Substitutions in a nanobody against a Lin0512 family protein

How does a binder hold a site where hydrophobic and charged side chains sit beside exposed backbone? The Lin0512 family protein from Halomonas presents such a surface, built largely from helices and an adjoining loop. All structures and binding effects described here come from prediction, not measurement.

Target: MAEKRLILAMGSGHAGLHEGYTQAARHAVHDALSHSSLALFQSLKLDERQARTEVTIGVQQPDSIDEQAIISEFATGEVSVTVRHGGLDVQETDGSPSRLVAAAAVAVFLTT

Starting nanobody: EVQLVESGGGLVQAGGSLRLSCAASGRTLGGFAVGWFRQAPGKERTFVARIKAYSDHTYYADSVKGRFTISRDNAKNTVYLQMNSLKPEDTAIYYCAAIGGKLLVDDYDYWGQGTQVTVSS

Predicted structure:
């Protein structure tokens, strides 16, 4: 099985406290891929081949992420999600958080 | 072009079950992510469940987890929503929608006309 990395993209996202880190991570994944050449990827049709996508999410509270929600943001392909400490939440003067922040790295591979 | 037709709706008593079908024509659904949405009278359309393209990966709204199951039969070019333990608040028009040729789920390209589900107490 030969794989080639077609896309490597990075993005960030934020959410309000009530929305949670998973929502920030959703935004980060969409931001990462908003800057890539998705038109070329879409032209592959993907109807007979599956993409494999590796998603790395960085947030201040890694255990708060619903990985299945992140996987469901992808319409096709096998997706693996690794969550680790990262991000940089926006804080109020007293140190309490006001915005939750996620960073995302998305690598897309296609098997031939 | 894909055309989607929902069926299987109807009137059912609380606690009952229904299976909705989303049959496609034009292109095979195996290459599409397919979602179910519902809209109660006077309310916004909300997400119910999704199944990914080329995969058995599924995801559910919290309000239906454990009661609803989405599945795909590629041979019949159909996606199903098995609805068990129905409650009156499940009453809505149910729509299926499909998105293909995209990596991320964003705006669905194709929508069915909807099928009414009414759950009486």
């Amino acid at each position: 099985m030969a794989e080639k990395r077609l896309i490597l993209a990075m993005g960030s996202g934020h959410a309000g406290l009530h929305e949670g880190y998973t929502q920030a991570a959703r935004h980060a994944v969409h931001d990462a891929l908003s800057h890539s050449s998705l038109a070329l990827f879409q032209s592959l049709k993907l109807d007979e081949r599956q993409a494999r996508t590796e998603v790395t999410i960085g947030v201040q509270q890694p255990d708060s992420i619903d990985e299945q929600a992140i996987i469901s943001e992808f319409a096709t392909g096998e997706v693996s999600v690794t969550v680790r400490h990262g991000g940089l939440d926006v804080q109020e003067t007293d140190g309490s958080p006001s915005r939750l922040v996620a960073a995302a790295a998305v690598a897309v591979f296609l098997t031939t | 072009e894909v055309q989607l037709v929902e069926s299987g709706g109807g009137l059912v008593q609380a606690g009952g079950s229904l299976r909705l079908s989303c049959a496609a024509s034009g292109r095979t659904l195996g290459g599409f992510a397919v979602g179910w949405f519902r809209q109660a009278p006077g309310k916004e359309r909300t997400f119910v469940a999704r199944i990914k393209a080329y995969s058995d990966h599924t995801y559910y709204a919290d309000s239906v987890k454990g009661r609803f199951t989405i599945s795909r039969d590629n041979a019949k070019n159909t996606v199903y929503l098995q609805m068990n333990s129905l409650k009156p608040e499940d009453t809505a028009i149910y729509y299926c929608a499909a998105i293909g040729g995209k990596l991320l789920v964003d705006d669905y390209d194709y929508w069915g006309q909807g099928t009414q589900v009414t759950v009486s107490s």

Numbering runs sequentially along each chain rather than by an antibody scheme. Each step alters the parent, the best nanobody so far.

Step 1 changes glycine 31 to threonine in CDR1, lysine 52 to arginine in CDR2 and valine 105 to isoleucine in CDR3. Gly31 has no lasting contact, Lys52 lies along target Ala75 to Gly77, and Val105 touches target Glu73 and Ala75. The trio is predicted to improve binding and becomes the parent. Arg52 hydrogen-bonds to the backbone of target Phe74, Thr76 and Gly77, Ile105 adds contact with target His30 and Phe74, and Thr31 stays free. Arginine's multiple donors plausibly suit the loop's carbonyls, though the credit cannot be divided here.

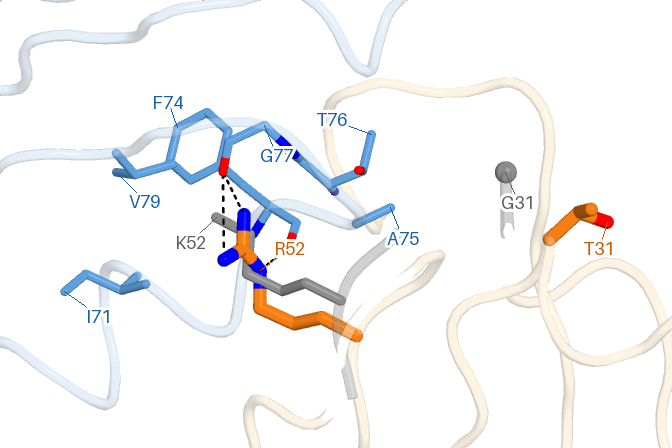
Lysine 52 to arginine and glycine 31 to threonine, with old side chains gray, new ones orange and target residues, including Phe74 to Gly77, blue. Only one of the repeated predictions is pictured each time, with dashes for its possible hydrogen bonds; the text counts only contacts that most of the models share.

Step 2 takes histidine 57 to phenylalanine in CDR2. The histidine hydrogen-bonds to target Gln68 and rests on Ile71. The modelled interaction gets stronger, and the substitution is kept. Phe57 lies against target Gln68, Ile71 and Ser72, where broader nonpolar contact apparently outweighs the lost bond.

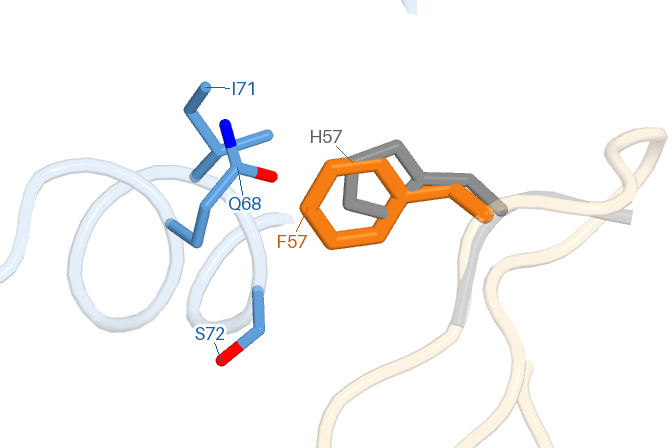
Histidine 57 to phenylalanine, beside target Gln68, Ile71 and Ser72.

In step 3, lysine 102 to arginine replaces a CDR3 residue that only grazes target Glu48, Ala75 and Thr76. Predicted binding is about the same, so the parent stands. Arginine keeps the charge and is equally peripheral.

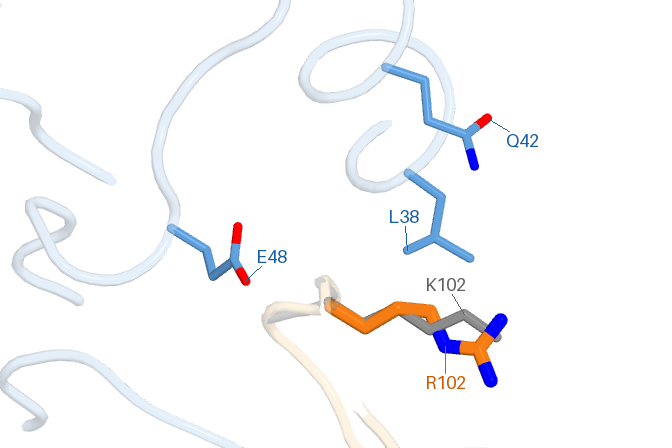
Lysine 102 to arginine, near target Leu38, Gln42 and Glu48.

Step 4 combines glycine 30 to serine in CDR1 with serine 55 to asparagine in CDR2, both without stable target contact. The pair is predicted to improve binding and is carried forward. Neither new residue engages the target, but binder Thr31 now meets target Arg49, and binder Arg52 bonds to the target's Ile71 backbone, while some neighbouring contacts lapse. Any benefit is probably indirect, perhaps through loop shape.

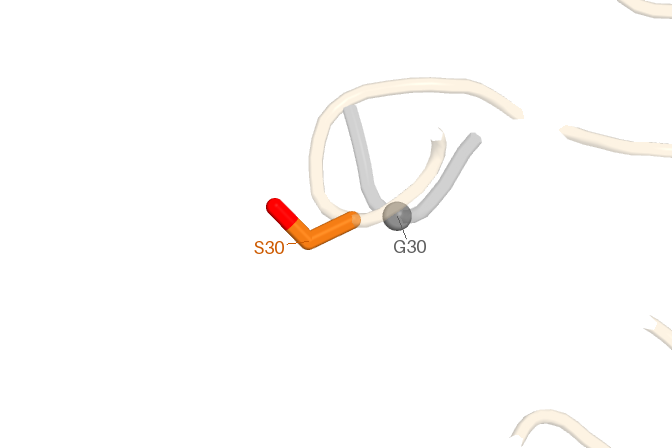
Glycine 30 to serine, with no target residue near enough to draw.

Step 5 pairs tyrosine 59 to lysine in CDR2 with leucine 104 to isoleucine in CDR3. Tyr59 hydrogen-bonds to target Asp66 and covers Gln68, Ala69 and Ser72; Leu104 sits against target His30, Leu33, Glu73 and Phe74. The modelled interaction gets much weaker, and the parent stays. Ile104 retains leucine's partners. Lys59 forms a salt bridge with target Glu73, but loses the ring's packing and approaches the positive target Arg26, making it the likelier cause.

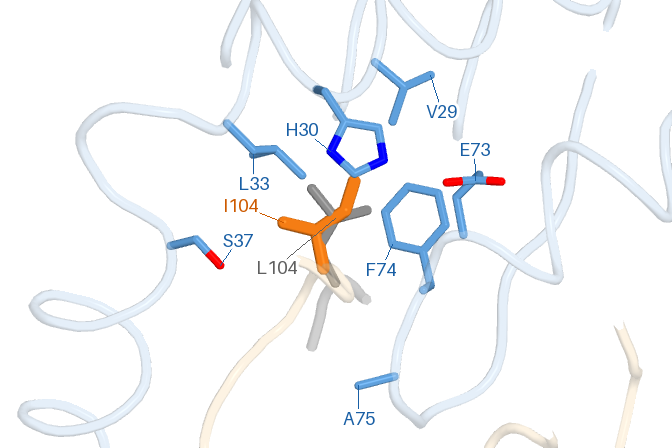
Leucine 104 to isoleucine, among target Val29, His30, Leu33 and Phe74.

Step 6 changes leucine 104 to tyrosine alone, on that same patch around target Leu33 and Phe74. The modelled interaction is essentially unchanged, and leucine remains. The ring preserves the contacts and adds target Val29, suggesting spare room but little reward for filling it.

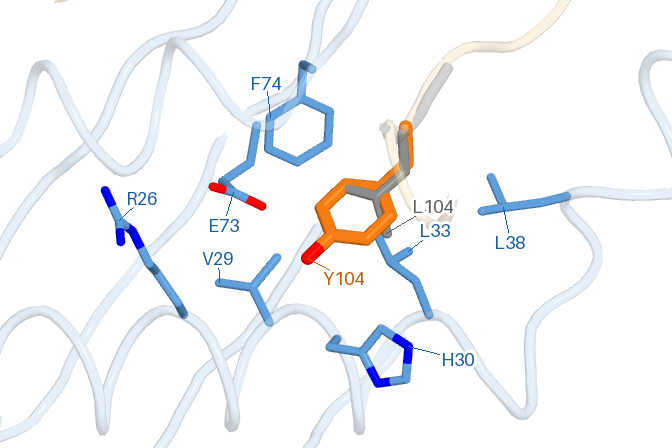
Leucine 104 to tyrosine, among target Val29, His30, Leu33 and Phe74.

Step 7 brings arginine 52 to lysine, tyrosine 54 to asparagine and isoleucine 105 to valine. Arg52 bonds to the target's loop backbone, Tyr54 covers target Thr76 to Glu78, and Ile105 lies on target Glu73 to Ala75. This set is predicted to impair binding and is dropped. Val105 keeps its partners, and Asn54 trades target Glu78 for a bond to Gly77. Of arginine's bonds, Lys52 retains only that to target Gly77, a likely source of the loss.

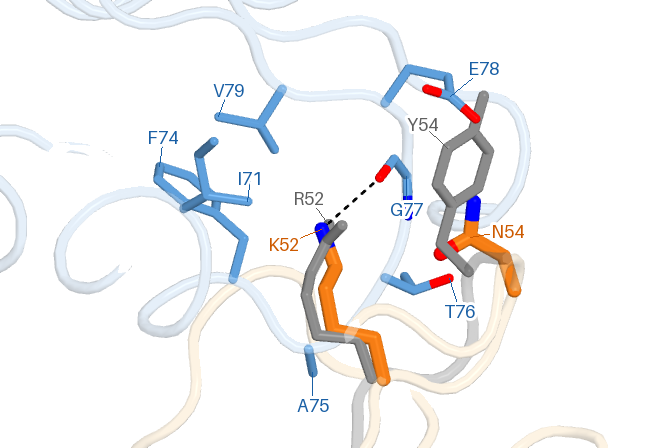
Arginine 52 to lysine and tyrosine 54 to asparagine, along target Phe74 to Val79.

Step 8 alters CDR2 with arginine 50 to tryptophan, arginine 52 to methionine and alanine 53 to methionine. Arg50 bonds to target Ser72 and forms a salt bridge with Glu73, while Arg52 and Ala53 bond to the loop backbone. Predicted binding is severely impaired, leaving the parent in place. No reliable pose emerges; exchanging both arginines for hydrophobic bulk may leave polar target groups unpaired.

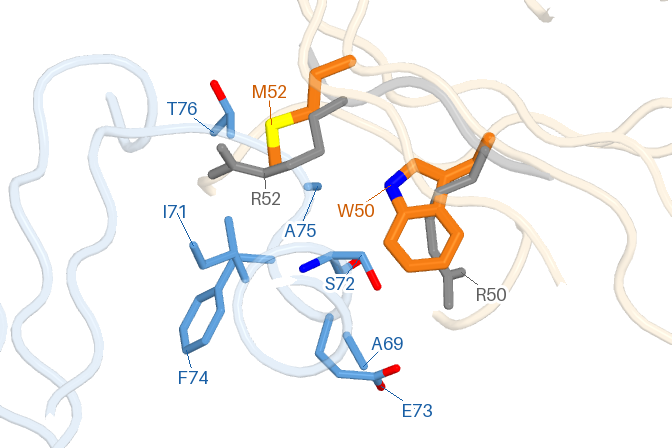
Arginine 52 to methionine and arginine 50 to tryptophan, overlaid on the parent's pose near target Ser72 to Thr76.

Step 9 introduces tyrosine 54 to phenylalanine, leucine 103 to arginine and leucine 104 to alanine. Tyr54 lies on the target loop, Leu103 meets target Glu48, Phe74 and Val108, and Leu104 meets target Leu33 and Phe74. The modelled interaction becomes far weaker, and the variant is discarded. Its placement is uncertain, but both leucines' nonpolar cover is presumably missed.

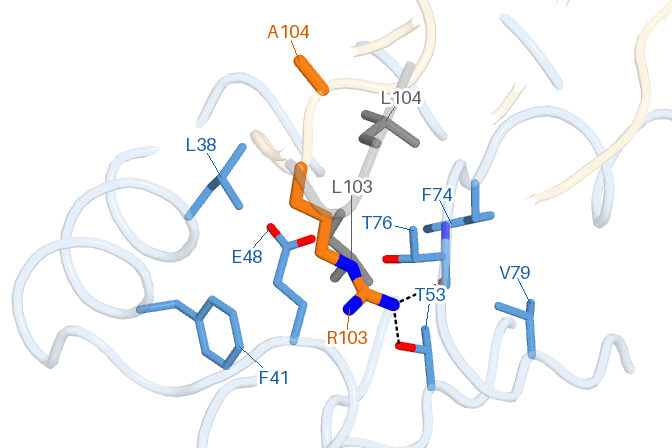
Leucine 103 to arginine and leucine 104 to alanine, near target Leu38, Glu48 and Phe74.

Step 10 isolates arginine 52 to lysine, at the residue bonding to the backbone of target Ile71, Phe74, Thr76 and Gly77. This is predicted to impair binding greatly, so arginine stays. Lys52 touches target Ile71, Phe74 and Ala75 but makes none of those bonds. Since the charge is conserved, the guanidinium group's shape and donors seem to be what matters. The contacts do not settle why step 7 loses less.

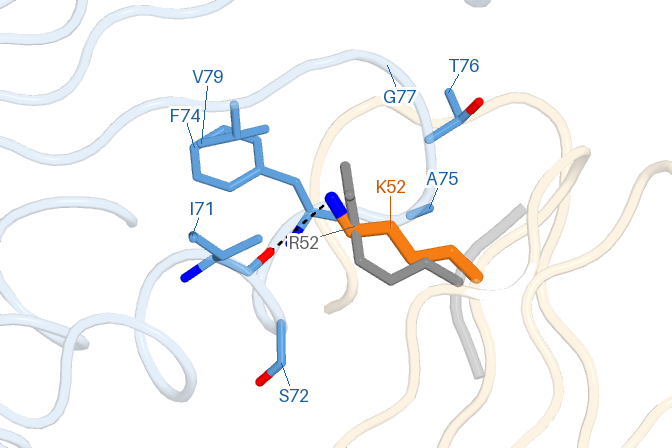
Arginine 52 to lysine, beside target Ile71 and Phe74 to Gly77.

Step 11 makes alanine 33 to valine in CDR1, tyrosine 54 to arginine and isoleucine 105 to leucine. Ala33 and Ile105 both touch target Ala75, and Tyr54 covers target Thr76 to Glu78. A much weaker modelled interaction rules the set out. Crowding around target Ala75 is possible, but there is no dependable pose to check.

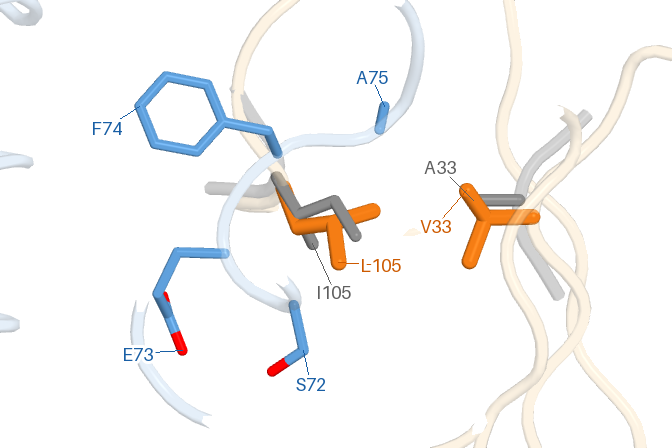
Isoleucine 105 to leucine and alanine 33 to valine, near target Ser72 to Ala75.

In step 12, arginine 52 to tyrosine accompanies leucine 104 to arginine, replacing the loop's hydrogen-bond donor and the side chain on target Leu33 and Phe74. The pair is predicted to impair binding sharply and is not kept. The complex is poorly defined. Tyrosine probably cannot reproduce arginine's bonds, and Arg104 would bring charge to a largely nonpolar patch.

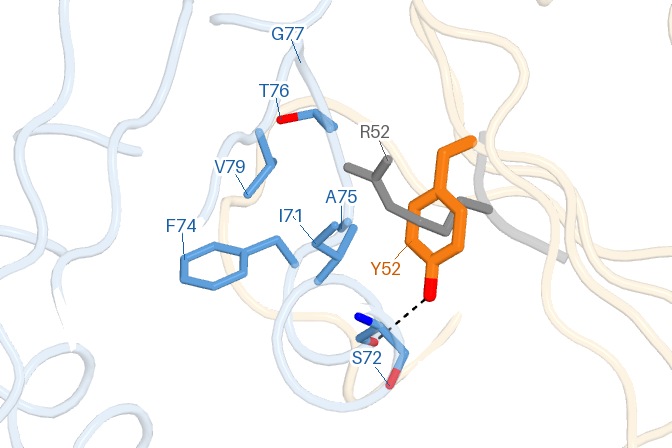
Arginine 52 to tyrosine, beside target Ile71 and Phe74 to Gly77.

Step 13 couples arginine 52 to phenylalanine with leucine 103 to tryptophan. Arg52 engages the loop backbone, and Leu103 nestles against target Phe74 and Val108. The modelled interaction weakens greatly, and the parent continues. No trustworthy pose results. Phenylalanine has no side-chain donors, which could suffice as an explanation, so tryptophan's effect is unresolved.

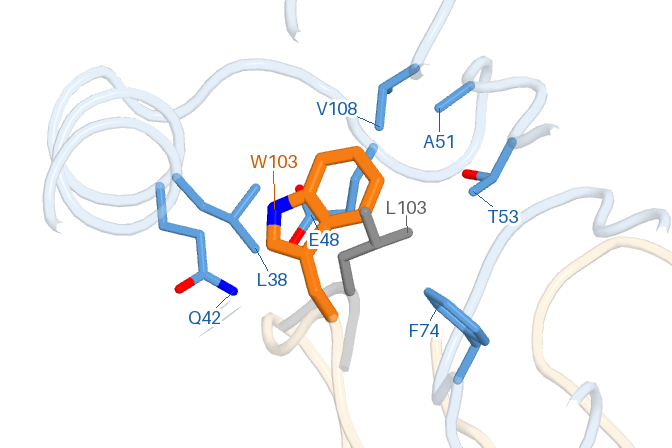
Leucine 103 to tryptophan, among target Leu38, Glu48, Phe74 and Val108.

Step 14 involves arginine 52 to leucine, tyrosine 59 to histidine and glycine 101 to tyrosine in CDR3. The old residues bond, respectively, to the target's loop, Asp66 and Glu48. Together they are predicted to impair binding heavily and are set aside. Without a credible pose, losing Arg52 is only the leading suspect.

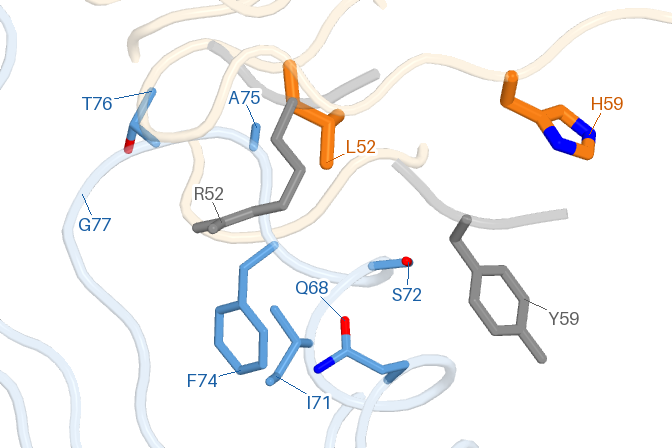
Arginine 52 to leucine and tyrosine 59 to histidine, near target Gln68, Ser72 and Phe74 to Gly77.

Step 15 applies threonine 31 to isoleucine, alanine 33 to tryptophan and aspartate 106 to serine. Thr31 touches target Arg49, Ala33 touches target Ala75, and Asp106, in CDR3, brushes target His30. The modelled interaction is far weaker, so none is adopted. The pose is unresolved, though tryptophan may well be too large where a methyl group already reaches the target.

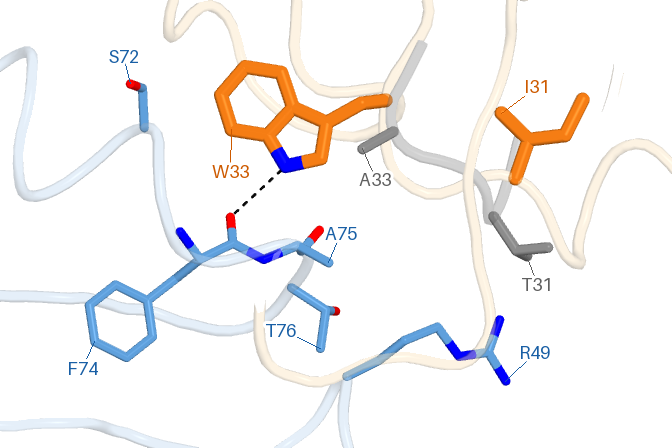
Alanine 33 to tryptophan and threonine 31 to isoleucine, near target Arg49 and Ala75.

Step 16 joins phenylalanine 57 to histidine, lysine 102 to arginine and isoleucine 105 to valine. Phe57 rests on target Gln68, Ile71 and Ser72, Lys102 skims target Glu48, and Ile105 covers target Glu73 to Ala75. Predicted binding hardly moves, and the parent is retained. His57 regains its bond to target Gln68, Val105 keeps its partners, and Arg102 reaches target Leu38 and Glu48. These contacts may offset the loss of phenylalanine, or its advantage may depend on context.

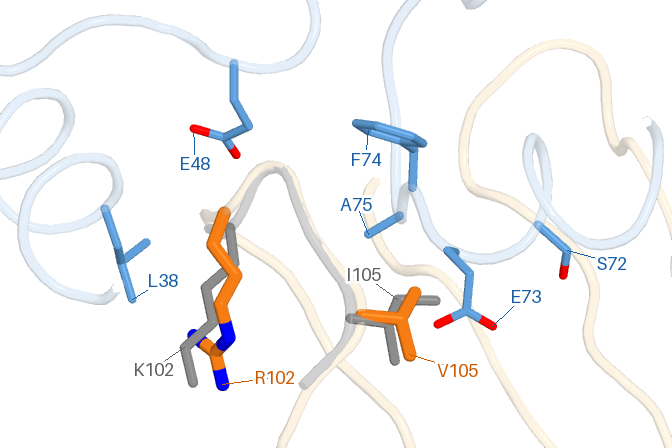
Isoleucine 105 to valine and lysine 102 to arginine, near target Leu38, Glu48 and Glu73 to Ala75.

Step 17 combines arginine 52 to leucine with tyrosine 54 to glutamine, where the old side chains together span target Phe74 to Glu78. The modelled interaction gets much weaker, and both are rejected. Leu52 touches only target Phe74. Gln54 bonds to target Arg49 and Thr76, apparently too little to replace arginine's bonds and tyrosine's packing.

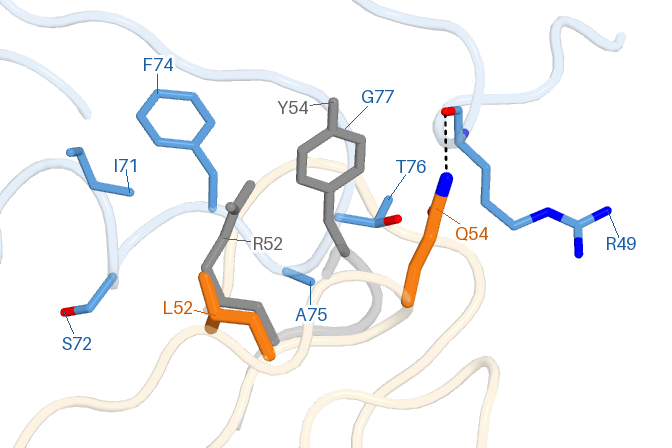
Arginine 52 to leucine and tyrosine 54 to glutamine, near target Arg49 and Phe74 to Gly77.

Step 18 makes arginine 50 to serine, isoleucine 99 to tyrosine in CDR3 and isoleucine 105 to lysine. Arg50 holds target Ser72 and Glu73, Ile99 grazes target Ala75, and Ile105 covers target Glu73 to Ala75. The set is predicted to impair binding markedly, and the parent stands. Tyr99 meets target Ala75, and Lys105 bonds to target Ser72 but leaves Phe74, while Ser50 hardly reaches the target. The lost salt bridge and nonpolar contact probably both contribute.

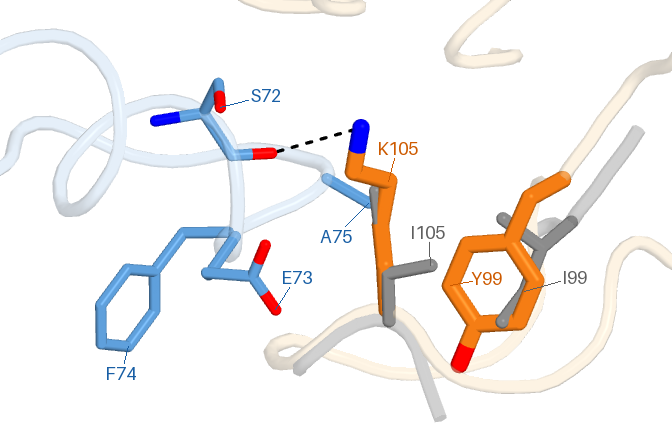
Isoleucine 105 to lysine and isoleucine 99 to tyrosine, near target Ser72 to Ala75.

The best design is the parent from step 4, carrying Ser30, Thr31, Arg52, Asn55, Phe57 and Ile105. It is predicted to bind far better than the start, with a confidently modelled interface.

Final nanobody: EVQLVESGGGLVQAGGSLRLSCAASGRTLSTFAVGWFRQAPGKERTFVARIRAYNDFTYYADSVKGRFTISRDNAKNTVYLQMNSLKPEDTAIYYCAAIGGKLLIDDYDYWGQGTQVTVSS

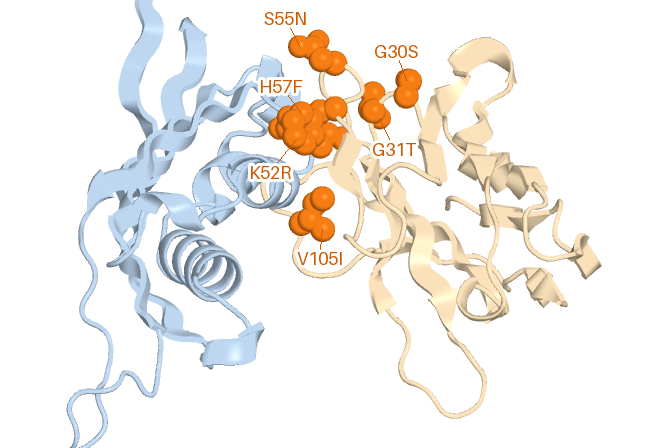
The final complex, with the target pale blue, the nanobody pale orange and side chains that differ from the start as orange spheres.

The predictions favor a binder that pairs with the target's backbone from Ile71 to Gly77 and surrounds it with nonpolar contact. The clearest preference is arginine at binder position 52, where even lysine falls short. Binder Ala53, Leu103 and Ile105 add backbone-to-backbone bonds, and binder Arg50 pairs with target Glu73.

Around this core, the models favor aromatic rings at binder positions 54, 57 and 59 and hydrophobic side chains at 103 to 105 against target Phe74. There is latitude for tyrosine at binder 104, arginine at 102 and, in combination, histidine at 57 and valine at 105. They argue against replacing Arg52 and, less certainly because these substitutions come in groups, against removing Arg50, enlarging Ala33 or placing positive charge at binder positions 59 and 103 to 105.